# What a Bacterial DUF2520 Domain Asks of a Minibinder

The target is a DUF2520 domain-containing protein from Bacteria.

Target sequence: MIDGIHVIGCGRVGSAVSARLAERGVRLAVDAPELVLLCVPDRAIAEVAAGIEPGPWVAHVSGATPLAALAPHARRFGVHPLQTFVRWRGPEQLDGAWAAVTAETDEAAAAGGWLAETLGLRPFALRDDRRAVYHAGAAIASNYLVTLRRAAGSLLEAAGAPPQALDPLMARTVENGFELTGPIQRGDWETVERHLEAIRVERPELEQMYRTLADATAAVT

Starting binder sequence: MDDFDDARLLALFAEEGDEDAEEFVRLFESGDEDAREFVEIFRDDVLADYEADGDLTEDEFYYALFLDLKSTWRYYKRAFRRRRR

A model of the two together, with the target as the first chain:
């Protein structure tokens, strides 16, 4: 569909995207590309877009940035890979992940869908005015998962246990489809209170987080 | 990394020697606000990688930053040149 893509940005997303496009035989072109794909920090998107001469498709990969940031380009869309990336892994990080495609026309939606599938992503439509709630959900599932792991690890350290022992437990929770277990699921509030007592003694700064999570967990059981 | 070393970044640009690299060096050394902001945005992004990776050496940090800045600079400078009129 699109012949010649210029990828701007060499960070963790841009490097994976460039490598995958090359694997799939897509011409990576600086001269006269049909698409300029911005894989730059969110704060740089508007300035970089303003420096591109009108003509090609212009797209970004941000989960948080509205398409208006790609002004003055009308031929534009967004493809946000719903995945965390690290610099030391290759384009396989894209495999099996989903991608939010944001577009203002059917042609842009087709271009964004094609790009997502060419990258090995599963596309779904995301309206530009729904980005904030979408991105908040992604942050809860990824960034705050890191926060939870650090908090849990701190409690294991207080018990003299190795924090890394949590990693297989967390992986299995995902593999089992997030089946809820534990004292709140069973209605065992005595155990929850014993946890809070221990936290107050060992890591009092974590008490409010534990309470908030316990209340939220109870609300969905 | 404790302190950002401007000289290490500028040395990488100086080795390029093309007009875009020379312009960047002049603007950055002069304290130009747009050139400083440009570096800050990408430095913050690469620094986040450095913190997440944990194994990124200082040499790798500066080279990654240099590559991002070099690949982006010509587009970024066109935008702020338009604003300066």
């Amino acid at each position: 569909m699109i012949d010649g893509i210029h990828v701007i940005g060499c960070g963790r997303v841009g490097s994976a995207v460039s490598a995958r496009l090359a694997e799939r035989g897509v011409r990576l072109a600086v001269d006269a590309p049909e698409l300029v794909l911005l894989c730059v920090p969110d704060r740089a998107i508007a300035e970089v877009a303003a420096g591109i001469e009108p003509g090609p498709w212009v797209a970004h990969v941000s989960g948080a940035t509205p398409l208006a940031a790609l002004a003055p380009h009308a031929r534009r869309f967004g493809v946000h890979p719903l995945q965390t990336f690290v610099r030391w892994r290759g384009p396989e990080q894209l495999d099996g992940a989903w991608a939010a495609v944001t577009a203002e026309t059917d042609e842009a939606a087709a271009a964004g869908g094609w790009l997502a599938e060419t990258l090995g992503l599963r596309p779904f439509a995301l309206r530009d005015d729904r980005r904030a709630v979408y991105h908040a959900g992604a942050a809860i599932a990824s960034n705050y998962l890191v926060t939870l792991r650090r908090a849990a690890g701190s409690l294991l350290e207080a018990a003299g246990a190795p924090p890394q022992a949590l990693d297989p437990l967390m992986a299995r929770t995902v593999e089992n489809g997030f089946e809820l277990t534990g004292p709140i699921q069973r209605g065992d509030w005595e155990t929850v209170e014993r946890h809070l007592e221990a936290i107050r003694v060992e890591r009092p700064e974590l008490e409010q987080m534990y309470r908030t999570l316990a209340d939220a967990t109870a609300a969905v059981t | 990394m404790d302190d950002f070393d401007d000289a290490r970044l500028l040395a990488l640009f100086a080795e390029e020697g093309d007009e875009d690299a020379e312009e960047f060096v002049r603007l950055f050394e002069s304290g130009d606000e747009d050139a400083r902001e440009f570096v800050e945005i990408f430095r913050d992004d690469v620094l986040a990688d450095y913190e997440a990776d944990g194994d990124l050496t200082e040499d790798e940090f500066y080279y990654a930053l240099f590559l991002d800045l070099k690949s982006t600079w010509r587009y970024y400078k066109r935008a702020f040149r338009r604003r300066r009129r």

Every structure and every ranking below is computed from predicted complexes and judged at the interface; nothing is measured, so whether any design really binds is unknown.

## 1. Asp49Thr, Tyr76Phe and Arg85Gln

The first design makes three mutations in the starting sequence, which serves as the first parent sequence: Asp49Thr in helix 3, Tyr76Phe in helix 4 and Arg85Gln in the tail. Together they are computed to be unfavorable, so the parent sequence stays as it is. In the parent, the binder's Asp49 forms salt bridges with the target's Arg12 and Arg87. Thr49 only rests against Arg12. Phe76 keeps Tyr76's contact with the target's Glu47 and adds Ala44 and Val48, while residue 85 has no lasting contact either way. Losing a negative charge that faces two arginines is a plausible cost, though the set does not isolate it.

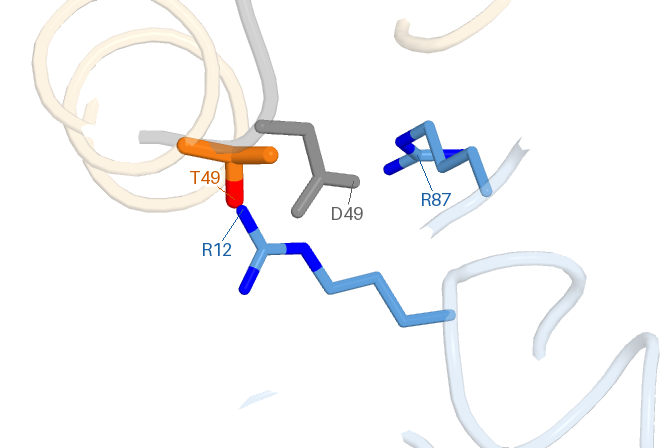
Close-up of Asp49Thr beside the target's Arg12 and Arg87, with the old side chain gray, the new one orange and the target's residues blue. The close-ups each come from a single predicted structure, whose polar contacts are dashed; the text counts only contacts that most of the models share.

## 2. Ala52Leu, Asp68Glu and Arg83Asn

From the same parent sequence, this design carries Ala52Leu in helix 3, with Asp68Glu and Arg83Asn in helix 4. It ranks level with the parent, which is kept. The binder's Asp68 hydrogen-bonds through its side chain to the backbone of the target's Cys10 and Gly11. Glu68 keeps the bond to Gly11, loses the one to Cys10 and gains a salt bridge with Arg87. Asn83 gives up Arg83's salt bridge with the target's Glu47, and residue 52 grazes Trp88 before and after. Glutamate is also an acid, only longer, which probably explains why it can still serve at position 68.

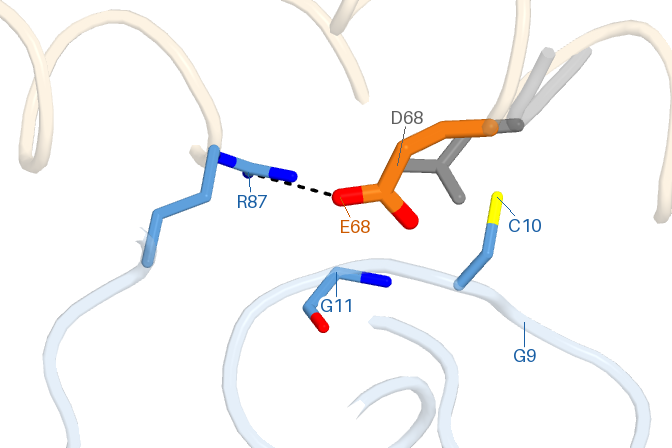
Close-up of Asp68Glu beside the target's Gly9, Cys10, Gly11 and Arg87.

## 3. Ile41Val, Asp49Pro and Phe80Thr

The next design combines Ile41Val and Asp49Pro in helix 3 with Phe80Thr in helix 4. It ranks far lower than the parent sequence, which remains unchanged. Val41 loses Ile41's contact with the target's Pro41 but still meets Arg43 and now reaches Ala44. Pro49 keeps some contact with Arg12 and loses both salt bridges, to Arg12 and Arg87. Residue 80 only grazes Glu47 in either form. Proline fits poorly inside a helix, so Asp49Pro is a reasonable suspect, but the three mutations are not separated.

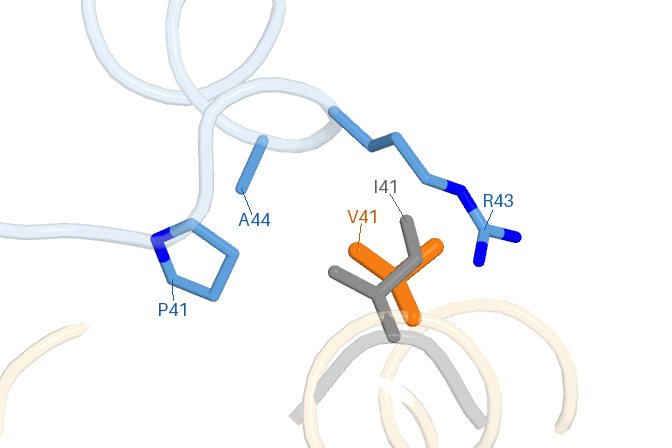
Close-up of Ile41Val beside the target's Pro41, Arg43 and Ala44.

## 4. Asp45Gln, Ala52Val and Ser71Leu

Here the mutations are Asp45Gln and Ala52Val in helix 3 and Ser71Leu in helix 4. The set is computed to be unfavorable, and the parent sequence carries on. Gln45 lies against the target's Pro41 just as Asp45 does, and Val52 loses a faint touch on Trp88. Ser71 lightly touches Ile8, Gly9 and Cys10, whereas Leu71 makes firmer contact with Cys10. At the same time, the binder's neighboring Asp68 loses its hydrogen bond to the backbone of Gly11. The bulkier leucine may disturb that polar contact, so more contact at one residue need not mean a better interface.

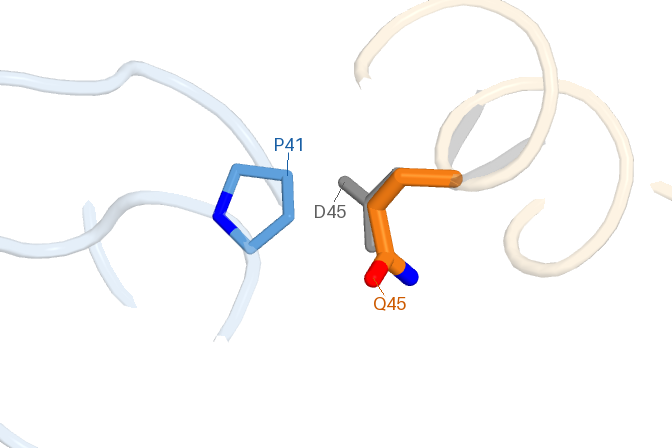
Close-up of Asp45Gln beside the target's Pro41.

## 5. Glu40His, Asp49Asn and Arg82Phe

This design pairs Glu40His and Asp49Asn in helix 3 with Arg82Phe in helix 4. It ranks lower, and none of the three is carried forward. Asn49 hydrogen-bonds to the target's Arg12 but loses the salt bridges to Arg12 and Arg87. Phe82 makes no lasting contact, where Arg82 hydrogen-bonds to the backbone of Ala50 and forms a salt bridge with Glu53. His40 loses a light touch on Arg43. Asparagine is polar but uncharged, so a weaker hold on the arginines is one possible reason for the lower rank.

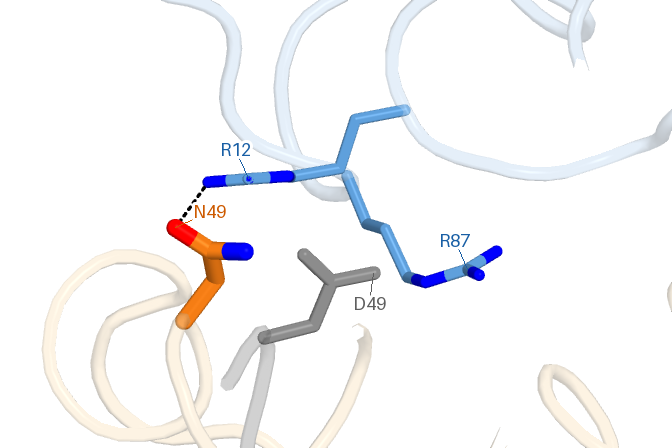
Close-up of Asp49Asn beside the target's Arg12 and Arg87.

## 6. Asp68Tyr, Ser71Thr and Arg82Tyr

All three mutations now fall in helix 4: Asp68Tyr, Ser71Thr and Arg82Tyr. The design is computed to be neither better nor worse than the parent sequence, which stays. Tyr68 gives up Asp68's hydrogen bonds to the backbone of the target's Cys10 and Gly11. In exchange it lies against Gly9, Cys10, Gly11 and Pro41. Thr71 touches the same residues as Ser71, just as lightly. Tyr82 only skims Ala50, losing both of Arg82's polar contacts, yet the overall rank holds. Tyrosine's broad aromatic ring may make up in packing for what position 68 loses in hydrogen bonds.

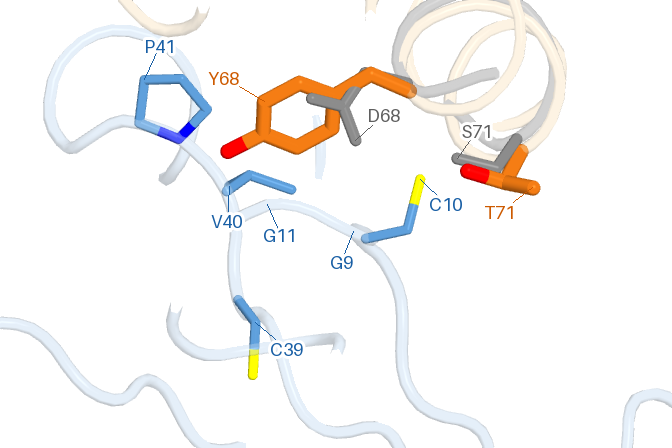
Close-up of Asp68Tyr and Ser71Thr beside the target's Gly9, Cys10, Gly11, Cys39, Val40 and Pro41.

## 7. Phe42Trp, Leu56Ser and Arg78Thr

The mutations are Phe42Trp in helix 3, Leu56Ser in the loop between helices 3 and 4, and Arg78Thr in helix 4. This design ranks lower, so the parent sequence is retained. Phe42 sits against the target's Val40, Pro41 and Ala44; Trp42 keeps the first two and loses Ala44. Position 56 has no lasting contact in either form, and Thr78 still lies against Gly51, as Arg78 does. Tryptophan is larger than phenylalanine and may suit this site less well, although the shared outcome cannot be assigned to it alone.

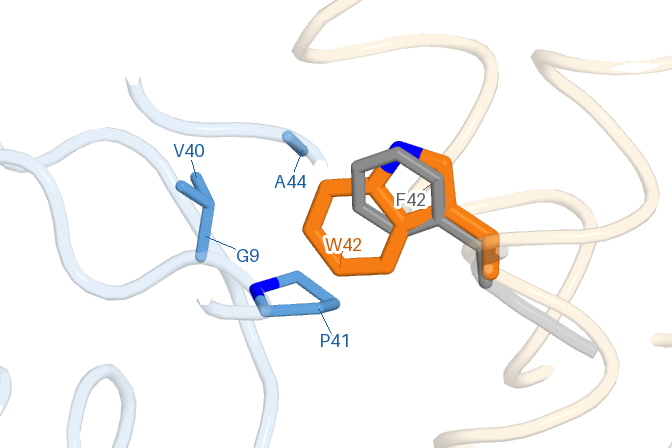
Close-up of Phe42Trp beside the target's Gly9, Val40, Pro41 and Ala44.

## 8. Leu56Met, Ala64Asp and Tyr76Phe

This design brings together Leu56Met in the loop, with Ala64Asp and Tyr76Phe in helix 4. It is computed to be favorable, and all three mutations enter the new parent sequence. Met56 now touches the target's Arg87, if only lightly, where Leu56 has no lasting contact. Asp64 lies against Arg87, as Ala64 does, and Phe76 stays against Glu47. Elsewhere on the binder, Phe38 gains contact with Glu47 and Val48, and Ser71 gains a hydrogen bond to the backbone of Gly9. Methionine's longer, unbranched side chain may be what lets position 56 reach Arg87, but the gain belongs to the set.

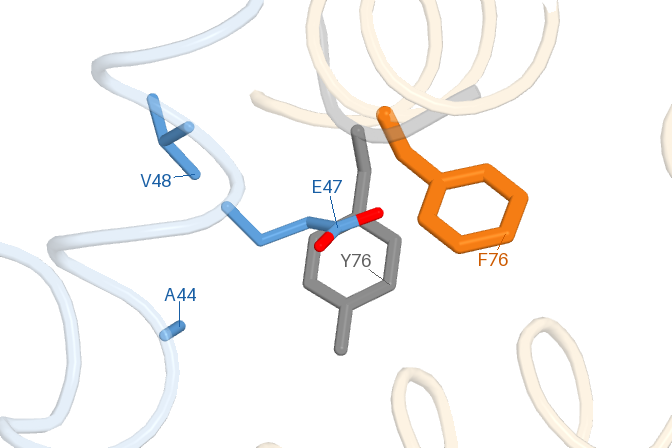
Close-up of Tyr76Phe beside the target's Ala44, Glu47 and Val48.

## 9. Asp45Asn, Asp53Ser and Arg82Ile

Working from the new parent sequence, this design has Asp45Asn in helix 3, Asp53Ser in the loop and Arg82Ile in helix 4. It ranks far lower, and the parent is kept. Asn45 still rests on the target's Pro41. Ser53, however, loses Asp53's contact with Trp88, and Ile82 merely skims Ala50 after losing the hydrogen bond to its backbone and the salt bridge with Glu53. Phe38 also lets go of Glu47 and Val48, while Phe76 gains Ala44 and Val48. Serine is smaller than aspartate and uncharged, which may explain the lost contact at position 53, if not the whole drop.

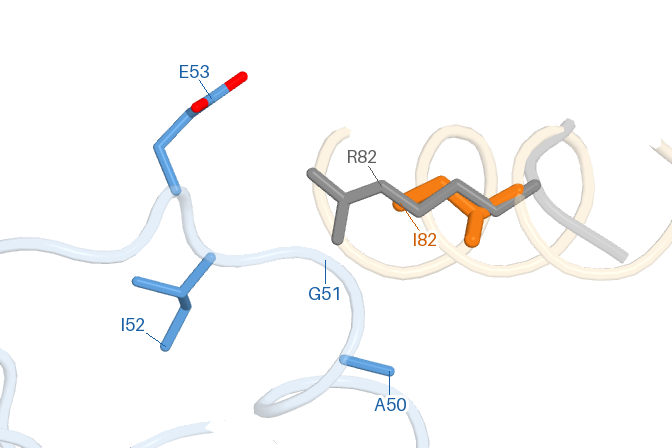
Close-up of Arg82Ile beside the target's Ala50, Gly51, Ile52 and Glu53.

## 10. Asp53Gln, Leu67Phe and Phe76Tyr

Asp53Gln in the loop is joined by Leu67Phe and Phe76Tyr in helix 4; the last restores the starting residue. The design is computed to be strongly unfavorable, and the parent sequence stands. Gln53 keeps its place against the target's Trp88. Phe67 loses Leu67's contact with Cys10, and Tyr76 meets Ala44 as well as Glu47. Phe38 again loses Glu47 and Val48, and Ser71 loses its hydrogen bond to the backbone of Gly9. The larger phenylalanine may not fit beside Cys10, but the contacts do not settle which mutation costs most.

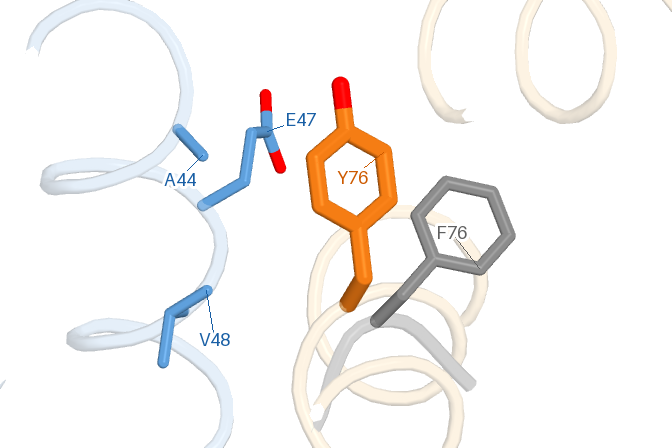
Close-up of Phe76Tyr beside the target's Ala44, Glu47 and Val48.

## 11. Asp49Thr, Thr72Ala and Lys77Tyr

Asp49Thr returns in helix 3, now accompanied by Thr72Ala and Lys77Tyr in helix 4. This time the set ranks higher, and all three mutations join the parent sequence. Thr49 loses the salt bridges but hydrogen-bonds to the target's Arg12 and lies against both Arg12 and Arg87. Ala72 only brushes Ile8, Val40 and Val48, where Thr72 sits more firmly against Val48. Tyr77 makes no lasting contact, as with Lys77. The binder's Tyr75 gains contact with His6. Alanine is the smaller residue and may ease the fit around position 72. The loss of charge at position 49 is evidently tolerable in this company.

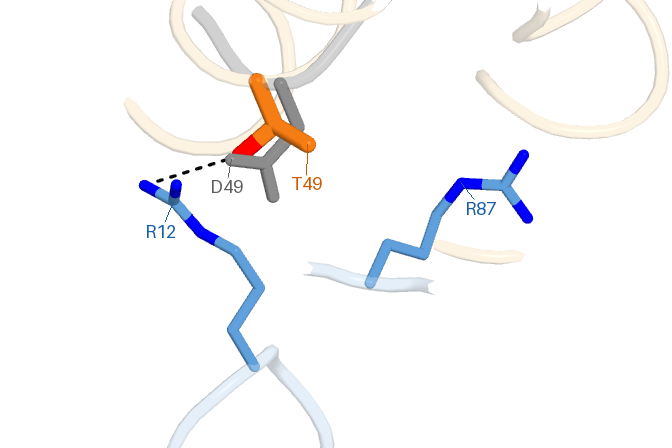
Close-up of Asp49Thr beside the target's Arg12 and Arg87.

## 12. Asp6Pro, Phe42Leu and Tyr75Phe

The mutations are Asp6Pro in helix 1, Phe42Leu in helix 3 and Tyr75Phe in helix 4. The design ranks about even with the parent sequence, and nothing is carried forward. Position 6 lies away from the target. Leu42 keeps contact with the target's Pro41 but loses Val40 and Ala44. Phe75 loses Tyr75's hydrogen bond to His6, yet still lies against His6, Ile8, Val48, Gly51 and Ile52. Phenylalanine keeps the aromatic ring and lacks only the hydroxyl, which probably explains why the packing survives.

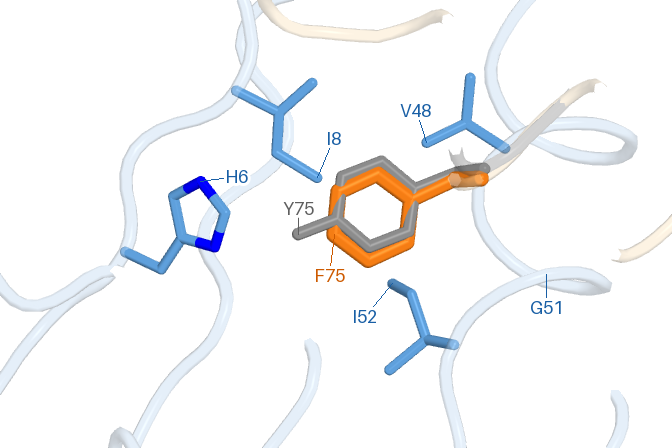
Close-up of Tyr75Phe beside the target's His6, Ile8, Val48, Gly51 and Ile52.

## 13. Glu60Trp, Leu67Trp and Tyr75Ile

Three helix 4 positions change at once: Glu60Trp, Leu67Trp and Tyr75Ile. The result ranks far lower, and the parent sequence is unchanged. In the parent, Glu60 forms a salt bridge with the target's Arg87, Leu67 grazes Cys10, and Tyr75 fills the site formed by His6, Ile8, Val48, Gly51 and Ile52. With the mutations, the prediction no longer settles on a reliable placement of the binder, so there are no new contacts to interpret. Isoleucine has neither tyrosine's ring nor its hydroxyl, a likely handicap at position 75, but the other two mutations may matter as much.

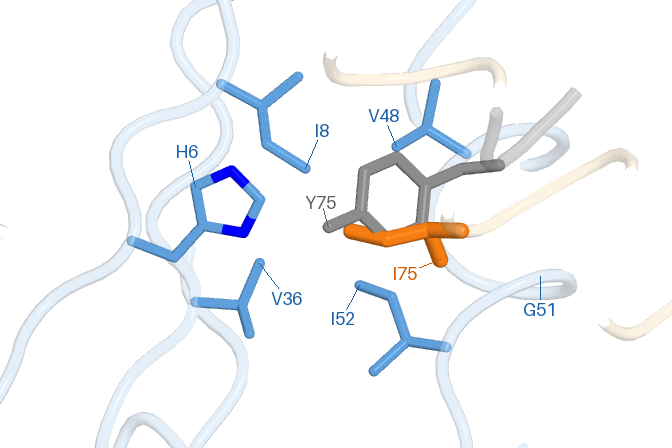
Close-up of Tyr75Ile beside the target's His6, Ile8, Val36, Val48, Gly51 and Ile52.

## 14. Phe38Leu, Tyr75Trp and Ala79Leu

This design takes Phe38Leu in helix 3 together with Tyr75Trp and Ala79Leu in helix 4. It is computed to be strongly unfavorable, and the parent sequence is kept. Leu38 loses Phe38's contact with the target's Val48. Trp75 still meets His6, Ile8 and Ile52 and adds Val36, but loses Val48, Gly51 and the hydrogen bond to His6. Leu79 trades Ala50 for Gly51 and Ile52. Arg82 loses its hydrogen bond to the backbone of Ala50, and Arg83 its salt bridge with Glu47. The binder's Asp34 and Glu37 now lie near Glu47, where like charges would be expected to repel.

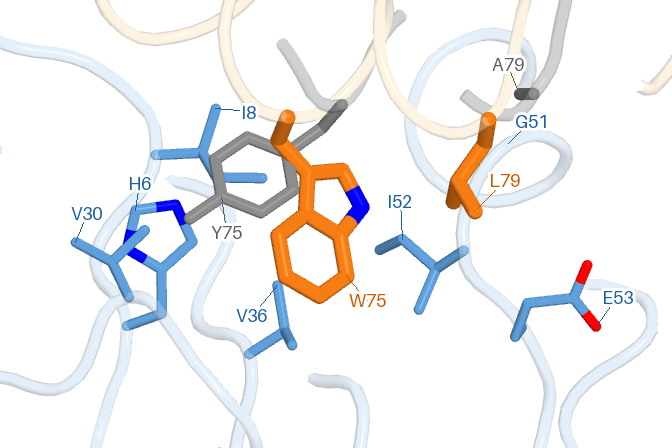
Close-up of Tyr75Trp and Ala79Leu, with the old binder laid onto the new pose, beside the target's His6, Ile8, Val30, Val36, Gly51, Ile52 and Glu53.

## 15. Phe42Ile, Asp44Glu and Ala72Leu

Phe42Ile and Asp44Glu in helix 3 accompany Ala72Leu in helix 4. The design ranks far lower, leaving the parent sequence in place. Ile42 touches only the target's Pro41, and Glu44 preserves Asp44's salt bridge with Arg43. Leu72 makes fuller contact with Ile8, Val40 and Val48 than Ala72 does. Meanwhile the binder's Ile41 loses Pro41, and Asp68 loses both its packing against Cys10 and the hydrogen bond to that residue's backbone. Leucine is much larger than alanine, and its bulk may displace these neighbors.

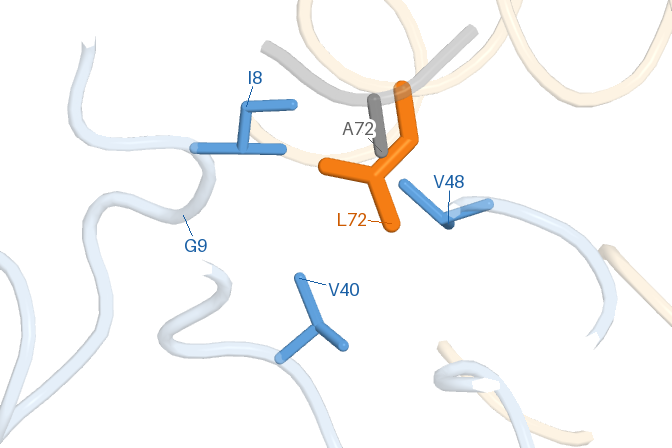
Close-up of Ala72Leu beside the target's Ile8, Gly9, Val40 and Val48.

## 16. Asp68Glu, Phe76Thr and Arg78Lys

Asp68Glu is tried again in helix 4, with Phe76Thr and Arg78Lys in the same helix. The set is computed to be neutral, and the parent sequence continues. Glu68 now reproduces all of Asp68's contacts, including the hydrogen bonds to the backbone of the target's Cys10 and Gly11. Thr76 only grazes Glu47 and Val48, though the binder's Ala79 and Phe80 pick up contact with Glu47. Lys78 touches Gly51 as lightly as Arg78 does. The shared acidic group of aspartate and glutamate is a simple reason for the match at position 68.

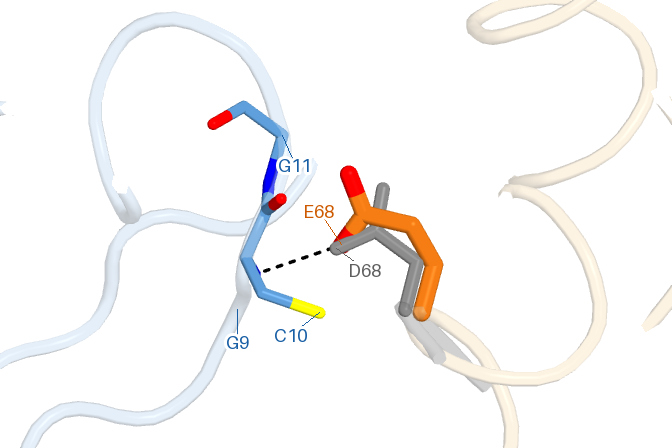
Close-up of Asp68Glu beside the target's Gly9, Cys10 and Gly11.

## 17. Asp45Glu, Asp64Ser and Arg83Lys

The mutations are Asp45Glu in helix 3, with Asp64Ser and Arg83Lys in helix 4. This design ranks on a par with the parent sequence, which is retained. Glu45 rests against the target's Pro41 as Asp45 does, and Lys83 keeps the salt bridge with Glu47. Ser64 loses the light touch that Asp64 has on Arg87, with no visible penalty. Two of the three mutations preserve charge, which likely helps the interface stay as it was.

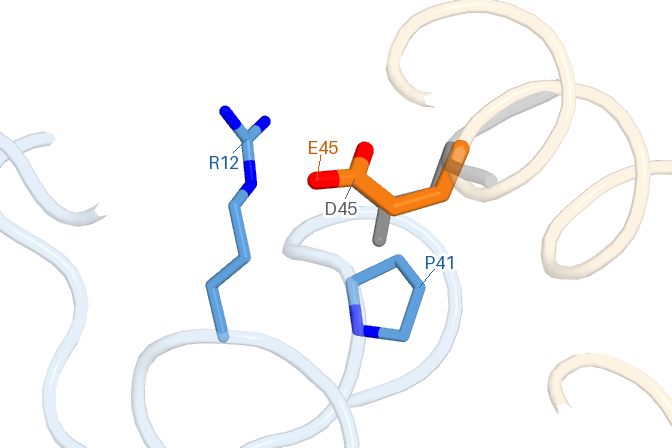
Close-up of Asp45Glu beside the target's Arg12 and Pro41.

## 18. Asp64Arg, Leu67Ile and Ala72Leu

This design combines Asp64Arg, Leu67Ile and Ala72Leu, all in helix 4. It ranks far lower, so the parent sequence stands. In that parent, Asp64 grazes the target's Arg87, Leu67 grazes Cys10, and Ala72 brushes Ile8, Val40 and Val48. The mutated binder has no dependable predicted placement, so its contacts cannot explain the result. Arg64 would put a positive charge near the positive Arg87, which may contribute.

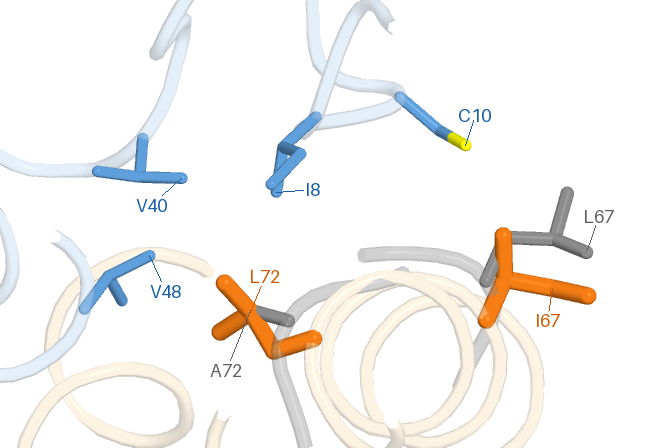
Close-up of Ala72Leu and Leu67Ile beside the target's Ile8, Cys10, Val40 and Val48.

## The final design

The best design is the parent sequence formed in the eleventh trial. It differs from the start by Asp49Thr, Leu56Met, Ala64Asp, Thr72Ala, Tyr76Phe and Lys77Tyr, and it ranks far higher than the start, with a confidently predicted interface.

Final binder sequence: MDDFDDARLLALFAEEGDEDAEEFVRLFESGDEDAREFVEIFRDDVLATYEADGDMTEDEFYYDLFLDLKSAWRYFYRAFRRRRR

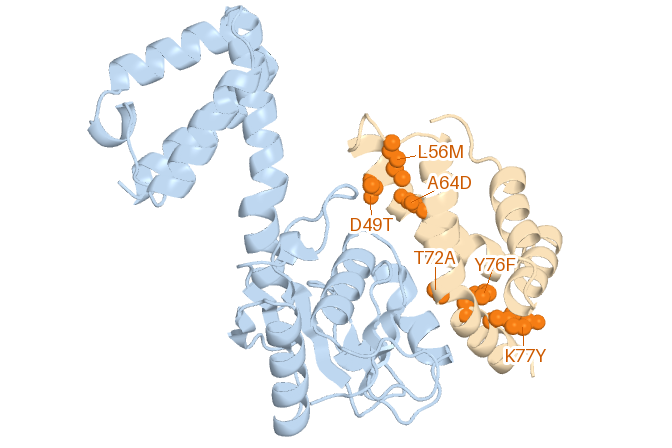
The whole final complex, with the target pale blue, the binder pale orange and the side chains that differ from the start shown as orange spheres.

## What this target wants from a binder

Most mutations were tested in sets, so these lessons are what the predictions favor, not proven rules.

The center of the interface is position 75, which favors an aromatic ring of moderate size against the target's His6, Ile8, Val48, Gly51 and Ile52. Tyrosine and phenylalanine both hold up; tryptophan and isoleucine appear only in sets that rank far lower. Nearby, position 72 seems to want a small residue, since both sets with leucine fall far behind. Leucine is the safest choice at 67, where phenylalanine, tryptophan and isoleucine all accompany large losses.

At position 42, phenylalanine covers Val40, Pro41 and Ala44. Leucine is tolerated, while tryptophan and isoleucine come in lower-ranking sets.

Charge matters around the edges. Position 68 favors an acid that can hydrogen-bond to the backbone of Cys10 and Gly11, although tyrosine also holds level in the starting sequence. Acids suit position 44, facing Arg43, and positions 53 and 60, facing Arg87. At 45, glutamate matches aspartate, while the uncharged amides sit in lower-ranking sets. Position 83 is well served by arginine or lysine facing Glu47. Position 49 remains ambiguous: threonine belongs to one unfavorable set and one favorable one, so its value seems to depend on its company.

What to avoid, as far as these predictions show, is proline within helix 3 at position 49, added bulk at position 72, and binder acids drawn close to Glu47. Extra contact at a single residue is no guarantee of a higher rank if its neighbors lose theirs.